# Designing a nanobody against BcsD

The target was BcsD, a cellulose biosynthesis protein from Nevskiaceae. Its binding site combined a hydrophobic patch, formed by helices and strands, with loops carrying charged side chains. The binder was a nanobody, numbered here sequentially along its chain.

Target sequence: MEMQGVQEAEQFFERNRPRVTAVLPVLKAMATELLGHVGDEQLRALFHAAGVRLAEVYPVGKIERLGELEQAAREWLAINDWGWLKIEHHDDAVDFIHGDAPLEAWFGEAGLAWSSSLFEGLYATWIRQLGADDRLQLRQIRLTDRPARELRYRLTHESRFQ

Starting nanobody: QVQLQESGGGLVQPGGSLRLSCAASGRIYRIVRASWFRQAPGKEREFVAVAHWIFGLTFYADSVQGRFTVSRDDAKNTVYLQMNSLKPEDTAVYYCAIKIRGSTGQFEEYWGQGTQVTVSA

Folding the sequences together gives this model.
């Protein structure tokens, strides 16, 4: 029966929680090795591309409003322990604010600058799936009156980025 | 098959108002983006306004900011350009371009044939 399969999955997660945590030292070692081979700009491009592929594996489906995207993404991020999303509306932009992402735990403090492009690629691809054309872009930004570690991705017309 | 019908143009005195309509008929699930362009005689076509409704984002050319407003009526599959405080410089043929989402989730774009707006004393 289908109910037994769900119960077995829940028991699997309980038994394997320590094993998932043990993967973290391997991820850190791989990140250290990667930094020895490529620069920060190349790493940002790589993580952006990984985010694009992640959105292709986990598409947003038939979502009709931005609030539905916020809710679905928040649930999906929570299930994966990847933090949370808040969407802020402004007169000429929409900001995706991503909190409690485990990027520093995985890649160290220095790694936040390039690994955060993972979510840029993810969110940029999701807004394309919702019908954004090439003139409406999502890019990571930093606001001078906000903490330096804040992950903020702004959706607006391409001309508003300079 | 989708067809666009533009209306609402005409002759108006400076300071007056007009409301352009761009009505879409056919198999339309939802209008997701509307753009307005205009072309005055002897000039290049220029951007006027765009509304991206899923994202709640609307952008206007500087020359019309604060005077023109884009809106829609989903029940009628119609988009509007409300033009207030009209100036002789607003004289042009106005074109709408509408992006729709079809019943299977695909996006399609359609252009209207244009409607004349003339602002003269």
């Amino acid at each position: 029966m289908e109910m037994q399969g769900v119960q077995e999955a829940e028991q699997f997660f309980e038994r394997n929680r320590p094993r998932v945590t043990a993967v973290l030292p391997v991820l850190k070692a791989m990140a250290t090795e990667l930094l020895g081979h490529v620069g920060d700009e190349q790493l940002r491009a790589l993580f952006h591309a990984a985010g694009v592929r992640l959105a292709e594996v986990y598409p947003v489906g038939k979502i009709e409003r931005l609030g539905e995207l916020e809710q679905a993404a928040r649930e999906w991020l929570a299930i994966n322990d990847w933090g949370w999303l808040k969407i802020e509306h402004h007169d000429d932009a929409v900001d995706f604010i991503h909190g409690d992402a485990p990027l520093e735990a995985w890649f160290g403090e220095a790694g936040l600058a390039w690994s955060s492009s993972l979510f840029e690629g993810l969110y940029a691809t999701w807004i394309r799936q919702l019908g954004a054309d090439d003139r409406l872009q999502l890019r990571q930004i930093r606001l001078t009156d906000r903490p330096a570690r804040e992950l903020r991705y702004r959706l607006t017309h391409e001309s508003r980025f300079q | 098959q989708v067809q666009l019908q533009e209306s609402g143009g005409g002759l108006v005195q400076p300071g007056g108002s007009l409301r352009l309509s761009c009505a879409a008929s056919g198999r339309i699930y939802r209008i997701v983006r509307a753009s307005w362009f205009r072309q005055a005689p002897g000039k290049e076509r220029e951007f006027v306004a765009v509304a991206h409704w899923i994202f709640g984002l609307t952008f206007y050319a500087d020359s019309v900011q604060g005077r023109f407003t884009v809106s829609r009526d989903d029940a009628k599959n119609t988009v509007y350009l409300q033009m207030n405080s009209l100036k002789p410089e607003d004289t042009a043929v106005y074109y709408c371009a509408i992006k729709i989402r079809g019943s299977t989730g695909q996006f399609e774009e359609y252009w209207g044939q244009g409607t004349q707006v003339t602002v003269s004393a």

All structures and binding effects described here were computed, and none was observed in an experiment. Each mutant was compared with its parent, the best design up to that point.

In the starting model, the binder's CDR2 laid Ile54, Phe55, Leu57 and Phe59 across the patch, while CDR1 and CDR3 reached the surrounding loops.

## The rim near target Glu64 and Asp133

The first mutant combined Ile54 to Asp in CDR2 with Phe107 to Ile in CDR3, and it was predicted to bind less avidly than the parent. Ile54 had rested against target Glu64 and Leu130, which the aspartate only grazed. Phe107 had covered target Leu130 and Gly131, whereas isoleucine reached only Gly131. Binder Arg101 gained a hydrogen bond to the Leu130 backbone, but Tyr29 lost its hold on Glu64 and Lys99 its bond to Gly131. Stripping nonpolar cover from Leu130 and placing an acid near Glu64 were both plausible costs.

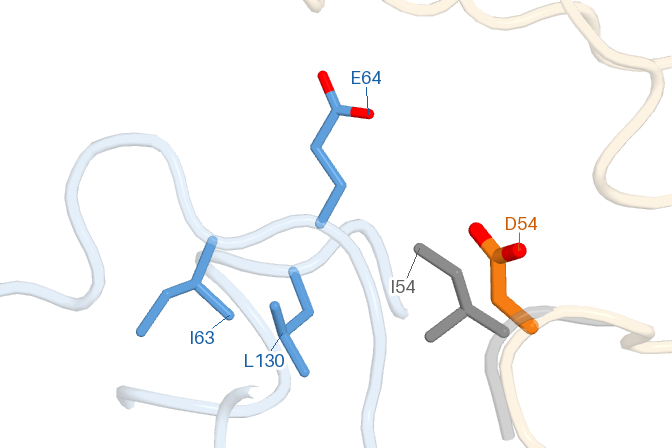
Ile54 to Asp near target Ile63, Glu64 and Leu130, with the old side chain gray, the new one orange and target residues blue. Here and below, any dashes link polar atoms that lie close in one sampled model; the text follows the consensus of the predictions, so the two can differ.

Arg33 to Glu, in CDR1, was classed as affinity-enhancing in the prediction. The arginine had formed a salt bridge with target Asp133. The glutamate paired with target Arg135 instead, despite sitting close to the like charge of Asp133. Binder Ser35 also gained a hydrogen bond to Arg135, and Val50 settled against it. Removing a positive charge probably let Arg135 nestle into the binder, outweighing the repulsion. This mutant became the parent.

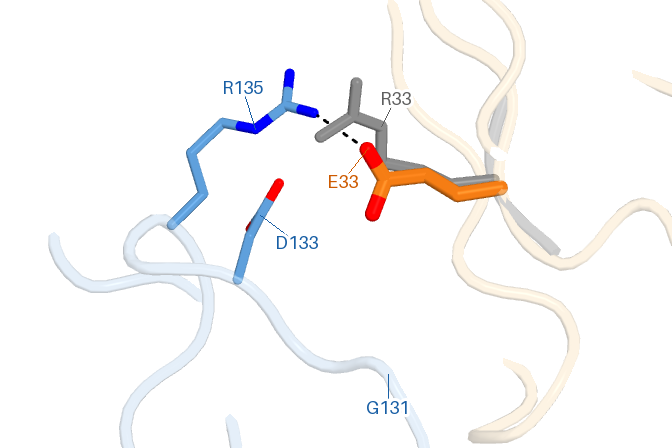
Arg33 to Glu beside target Gly131, Asp133 and Arg135.

## The strands and the neighboring loop

Leu57 to Arg, in CDR2, looked like a large step backward in the prediction. The leucine had lain against target Asp92, Ala93, Val94, Leu136 and Leu155, and with arginine no reliable complex could be modelled. Although Asp92 offered an opposite charge, the surface was mostly nonpolar and presumably needed the leucine's close fit.

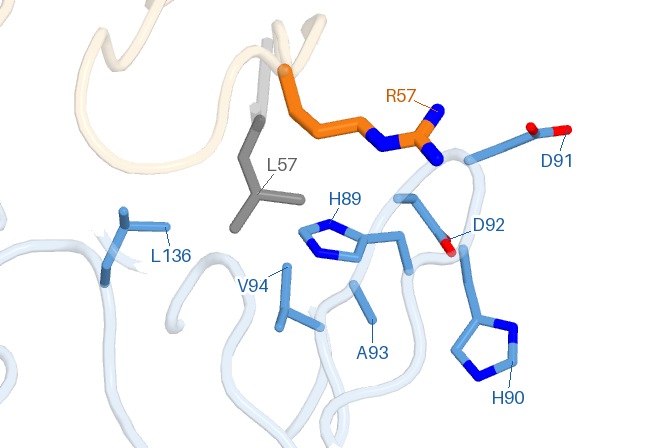
Leu57 to Arg among target Asp92, Ala93, Val94 and Leu136.

Gly56 to Glu in CDR2, together with Lys99 to Ile in CDR3, likely left complex formation about unaffected. Gly56 had lacked a steady partner, while Glu56 leaned on target His89 and made a backbone hydrogen bond to it. Ile99 gave up the lysine's salt bridge with target Asp133 and found no lasting replacement. A gain and a loss may have cancelled, or both may have been small. The parent was kept.

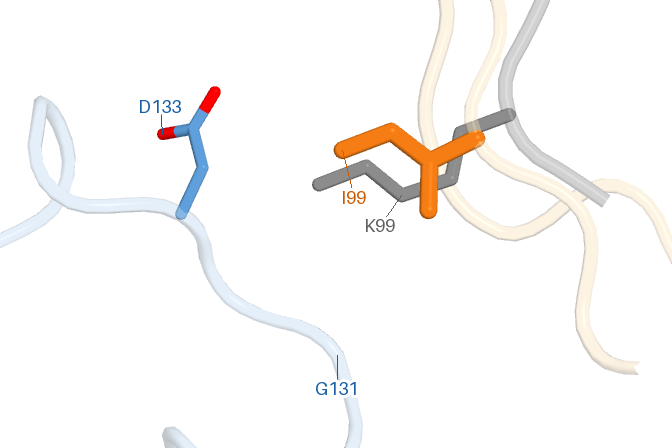
Lys99 to Ile near target Gly131 and Asp133.

The mutant with Val50 to Gln in CDR2 and Lys99 to Arg was modelled to bind about as well as the parent. Gln50 kept the valine's contact with target Arg135 and added a hydrogen bond to Asp133. Arg99 lay against Asp133 without the lysine's salt bridge and hydrogen-bonded to the target's Gly131 backbone. Binder Ser35 lost its bond to Arg135. The polar contacts seemed to have been reshuffled for no net gain, and neither change was retained.

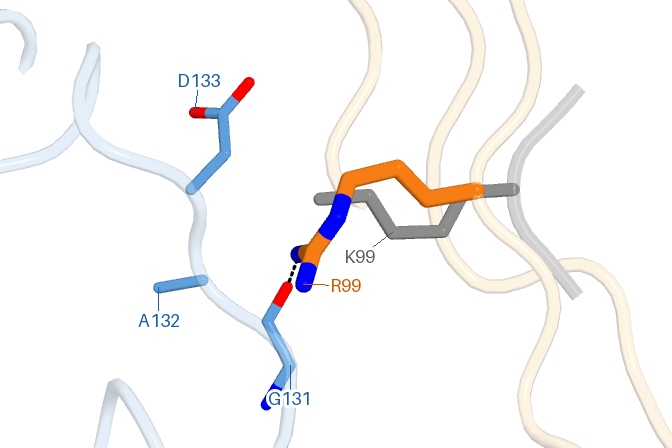
Lys99 to Arg beside target Gly131, Ala132 and Asp133.

## CDR2 and the hydrophobic patch

When Ile54 to Lys and Phe55 to Met were applied, binding was predicted to weaken sharply. In the parent, Ile54 touched target Leu130, and Phe55 filled a pocket lined by target Leu66, Ile127, Leu130, Ala132, Leu136 and Leu155. The mutant had no dependable docked structure. A charge beside the pocket and a flexible chain in place of the flat ring could each have been responsible.

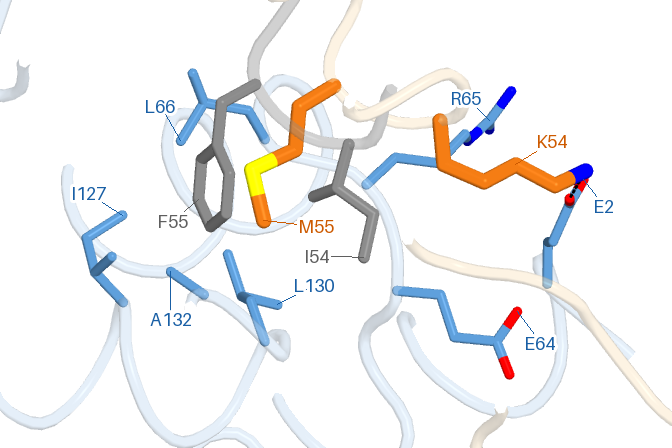
Ile54 to Lys and Phe55 to Met near target Glu64, Leu66, Ile127, Leu130 and Ala132.

The binder with Leu57 to His and Arg101 to Thr was expected to bind far less avidly than the parent. Leu57 had covered the strand surface around target Val94, and Arg101, in CDR3, had rested on target Glu64. No convincing binding mode emerged. A polar ring would suit that surface poorly, consistent with the arginine result at position 57, although the threonine's share was unknown.

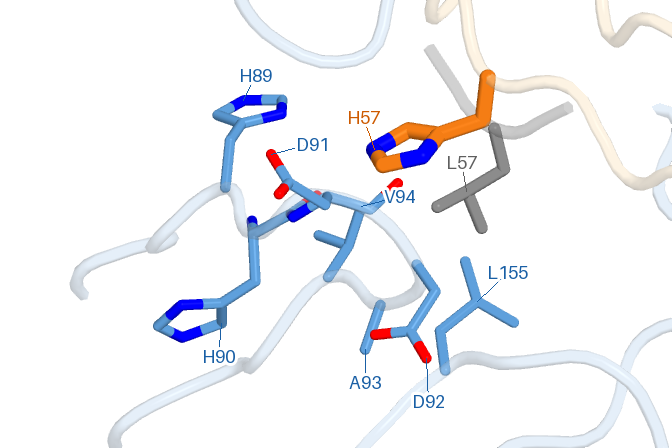
Leu57 to His, laid onto the earlier design's pose, near target Asp92, Ala93, Val94 and Leu155.

Ile54 to Tyr with Phe107 to Ile was computed to be strongly affinity-reducing. Both original residues had touched target Leu130, and the mutant could not be placed with confidence. The first mutant had also carried Ile107 and had fared less badly, hinting that a bulky ring fitted position 54 poorly. The parents differed, however, so the comparison was loose.

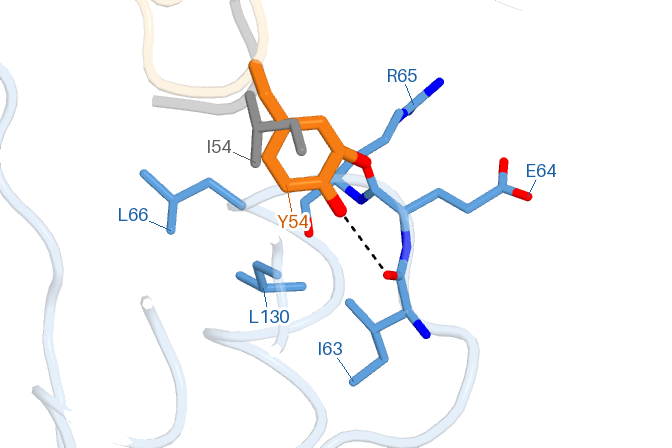
Ile54 to Tyr near target Ile63, Glu64, Leu66 and Leu130.

The mutant with Val50 to Asn and Phe55 to Trp looked like a major setback for predicted binding. Asn50 only brushed target Arg135, against which the valine had packed. Trp55 stayed in the pocket, reaching target Leu69 and making a backbone hydrogen bond to His89, but losing Ala132. Binder Ile54 came off Leu130, and Phe59 off Arg160. The larger ring may have displaced its neighbors, though the weakened Arg135 contact could also have mattered.

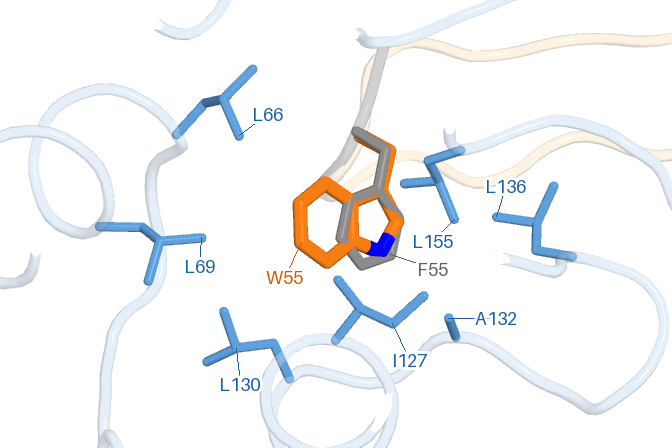
Phe55 to Trp among target Leu66, Leu69, Ile127, Leu130, Leu136 and Leu155.

Leu57 to Ala likely disfavored complex formation, and by a wide margin. With only a methyl group left to cover target Val94, Leu155 and their neighbors, no trustworthy complex was obtained. Alanine introduced neither charge nor bulk, so this result suggested that the leucine's nonpolar packing was itself needed.

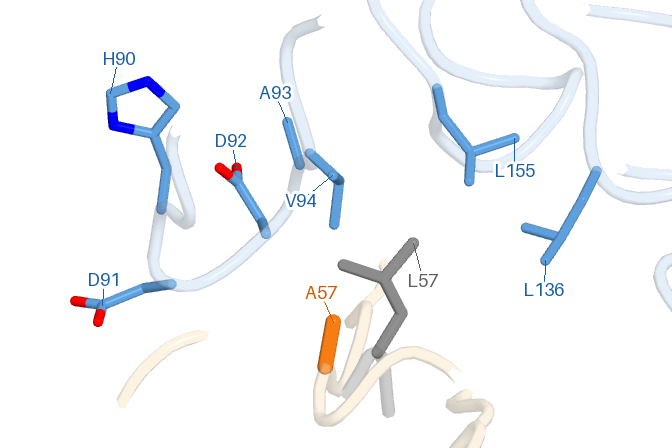
Leu57 to Ala facing target Ala93, Val94, Leu136 and Leu155.

The Phe55 to Tyr mutant was modelled to bind worse than the parent. Tyrosine kept all of the phenylalanine's pocket contacts and added a hydrogen bond to the target's Ile127 backbone, while binder Val50 lost touch with Arg135. The contacts alone did not clearly explain the drop. One inference was that the pocket fitted phenylalanine closely, and that the new bond did not repay the cost of burying a hydroxyl.

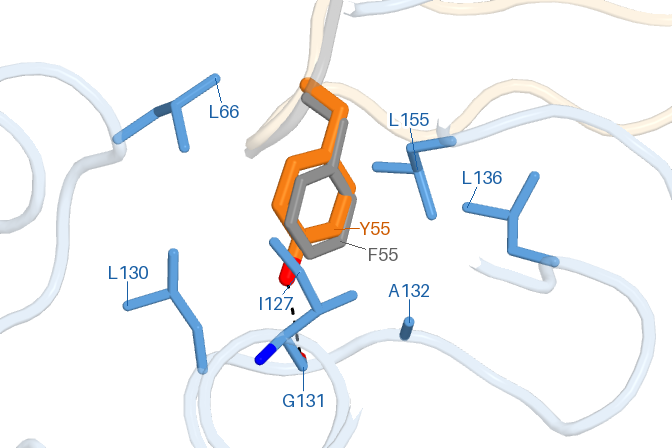
Phe55 to Tyr among target Leu66, Ile127, Leu130, Ala132, Leu136 and Leu155.

## The flanks of the patch

With His52 to Phe and Gly56 to Glu, both in CDR2, binding was predicted to strengthen. His52 had touched target Leu136, and Phe52 spanned both Leu136 and Arg135. Glu56 rested on target His89, where glycine had made no steady contact, while Leu57 slipped off Leu136. A nonpolar ring plausibly suited the leucine and the arginine's long side chain. Glu56 had appeared earlier in a neutral pair, but neither change was tested alone, so the credit stayed shared. This mutant became the parent.

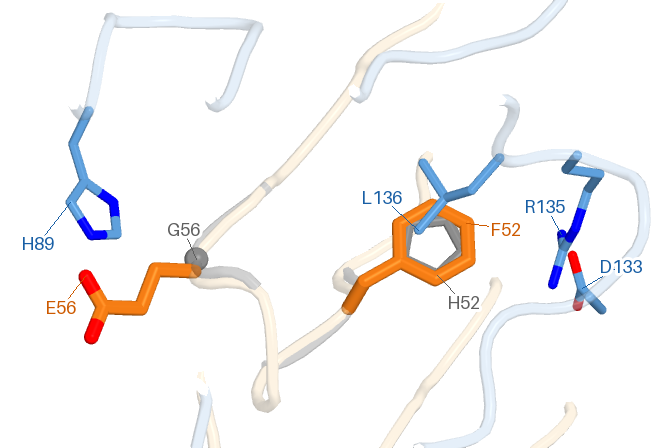
His52 to Phe and Gly56 to Glu with target His89, Asp133, Arg135 and Leu136.

The binder with Arg30 to Thr in CDR1 and Arg101 to Ser was expected to bind about as avidly as the parent. Arg30 had formed a salt bridge with target Glu64, and Arg101 had leaned on it. Thr30 scarcely reached it, Ser101 had no steady partner, and Tyr29 let go as well. Binder Ile54 shifted from Leu130 to Glu64, and Ser103 gained a backbone hydrogen bond to target Lys62. The arginine contacts therefore seemed replaceable, but the parent was kept.

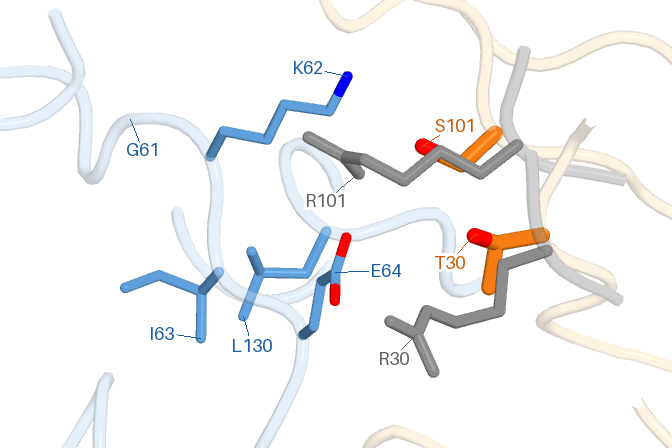
Arg30 to Thr and Arg101 to Ser near target Lys62, Ile63 and Glu64.

Phe107 to Tyr was classed as affinity-neutral in the prediction. The ring still covered target Leu130 and Gly131, and its hydroxyl bonded to the backbone of Gln129 and Leu130. Elsewhere, binder Ile54 gained a backbone bond with target Leu66, while Phe52 lost Arg135. The new bonds may simply have replaced bonds to water, and the change was not carried forward.

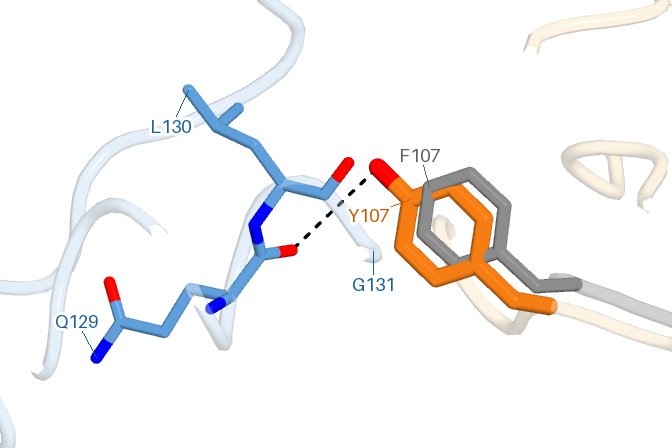
Phe107 to Tyr beside target Gln129, Leu130 and Gly131.

Phe52 to Asp with Leu57 to Tyr looked like a severe loss in predicted binding. Phe52 had covered target Arg135 and Leu136, and Leu57 the surface around Val94 and Leu155. The mutant yielded no credible bound structure. Aspartate removed nonpolar cover, and tyrosine was probably a poor fit for the leucine's place, but their effects could not be separated.

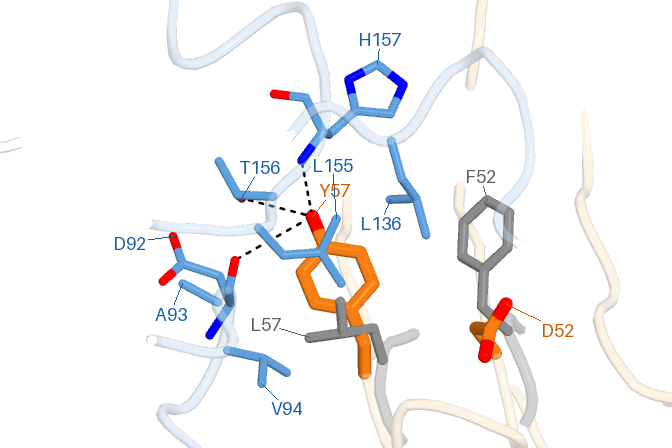
Phe52 to Asp and Leu57 to Tyr near target Asp92, Val94, Leu136 and Leu155.

## What BcsD wants from a binder

The best design carried Arg33 to Glu, His52 to Phe and Gly56 to Glu. It was predicted to bind far better than the starting nanobody, with moderate confidence in the modelled interface.

Final nanobody: QVQLQESGGGLVQPGGSLRLSCAASGRIYRIVEASWFRQAPGKEREFVAVAFWIFELTFYADSVQGRFTVSRDDAKNTVYLQMNSLKPEDTAVYYCAIKIRGSTGQFEEYWGQGTQVTVSA

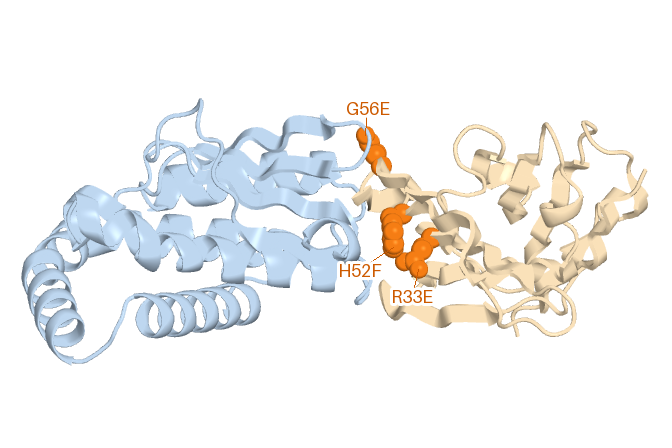
The whole final complex, with the target pale blue, the binder pale orange and the side chains that differ from the start as orange spheres.

The predictions favored a closely fitted hydrophobic core from CDR2: phenylalanine at binder position 55, in the pocket around target Ile127, and leucine at 57, over target Val94 and Leu155. Every mutant that altered either fared worse. Ile54 also appeared worth keeping, though it was only ever changed in pairs. Phe59 lay across the strands but was never varied.

Around that core, the predictions favored glutamate at 33, facing target Arg135, and the pairing of Phe52 over Arg135 and Leu136 with Glu56 against His89. Position 107 accepted either phenylalanine or tyrosine, and the basic residues at 30, 99 and 101 seemed negotiable. The changes to avoid were those that put charge or polarity into the core or altered the size of its side chains. Extra hydrogen bonds were not, by themselves, a sign of better predicted binding.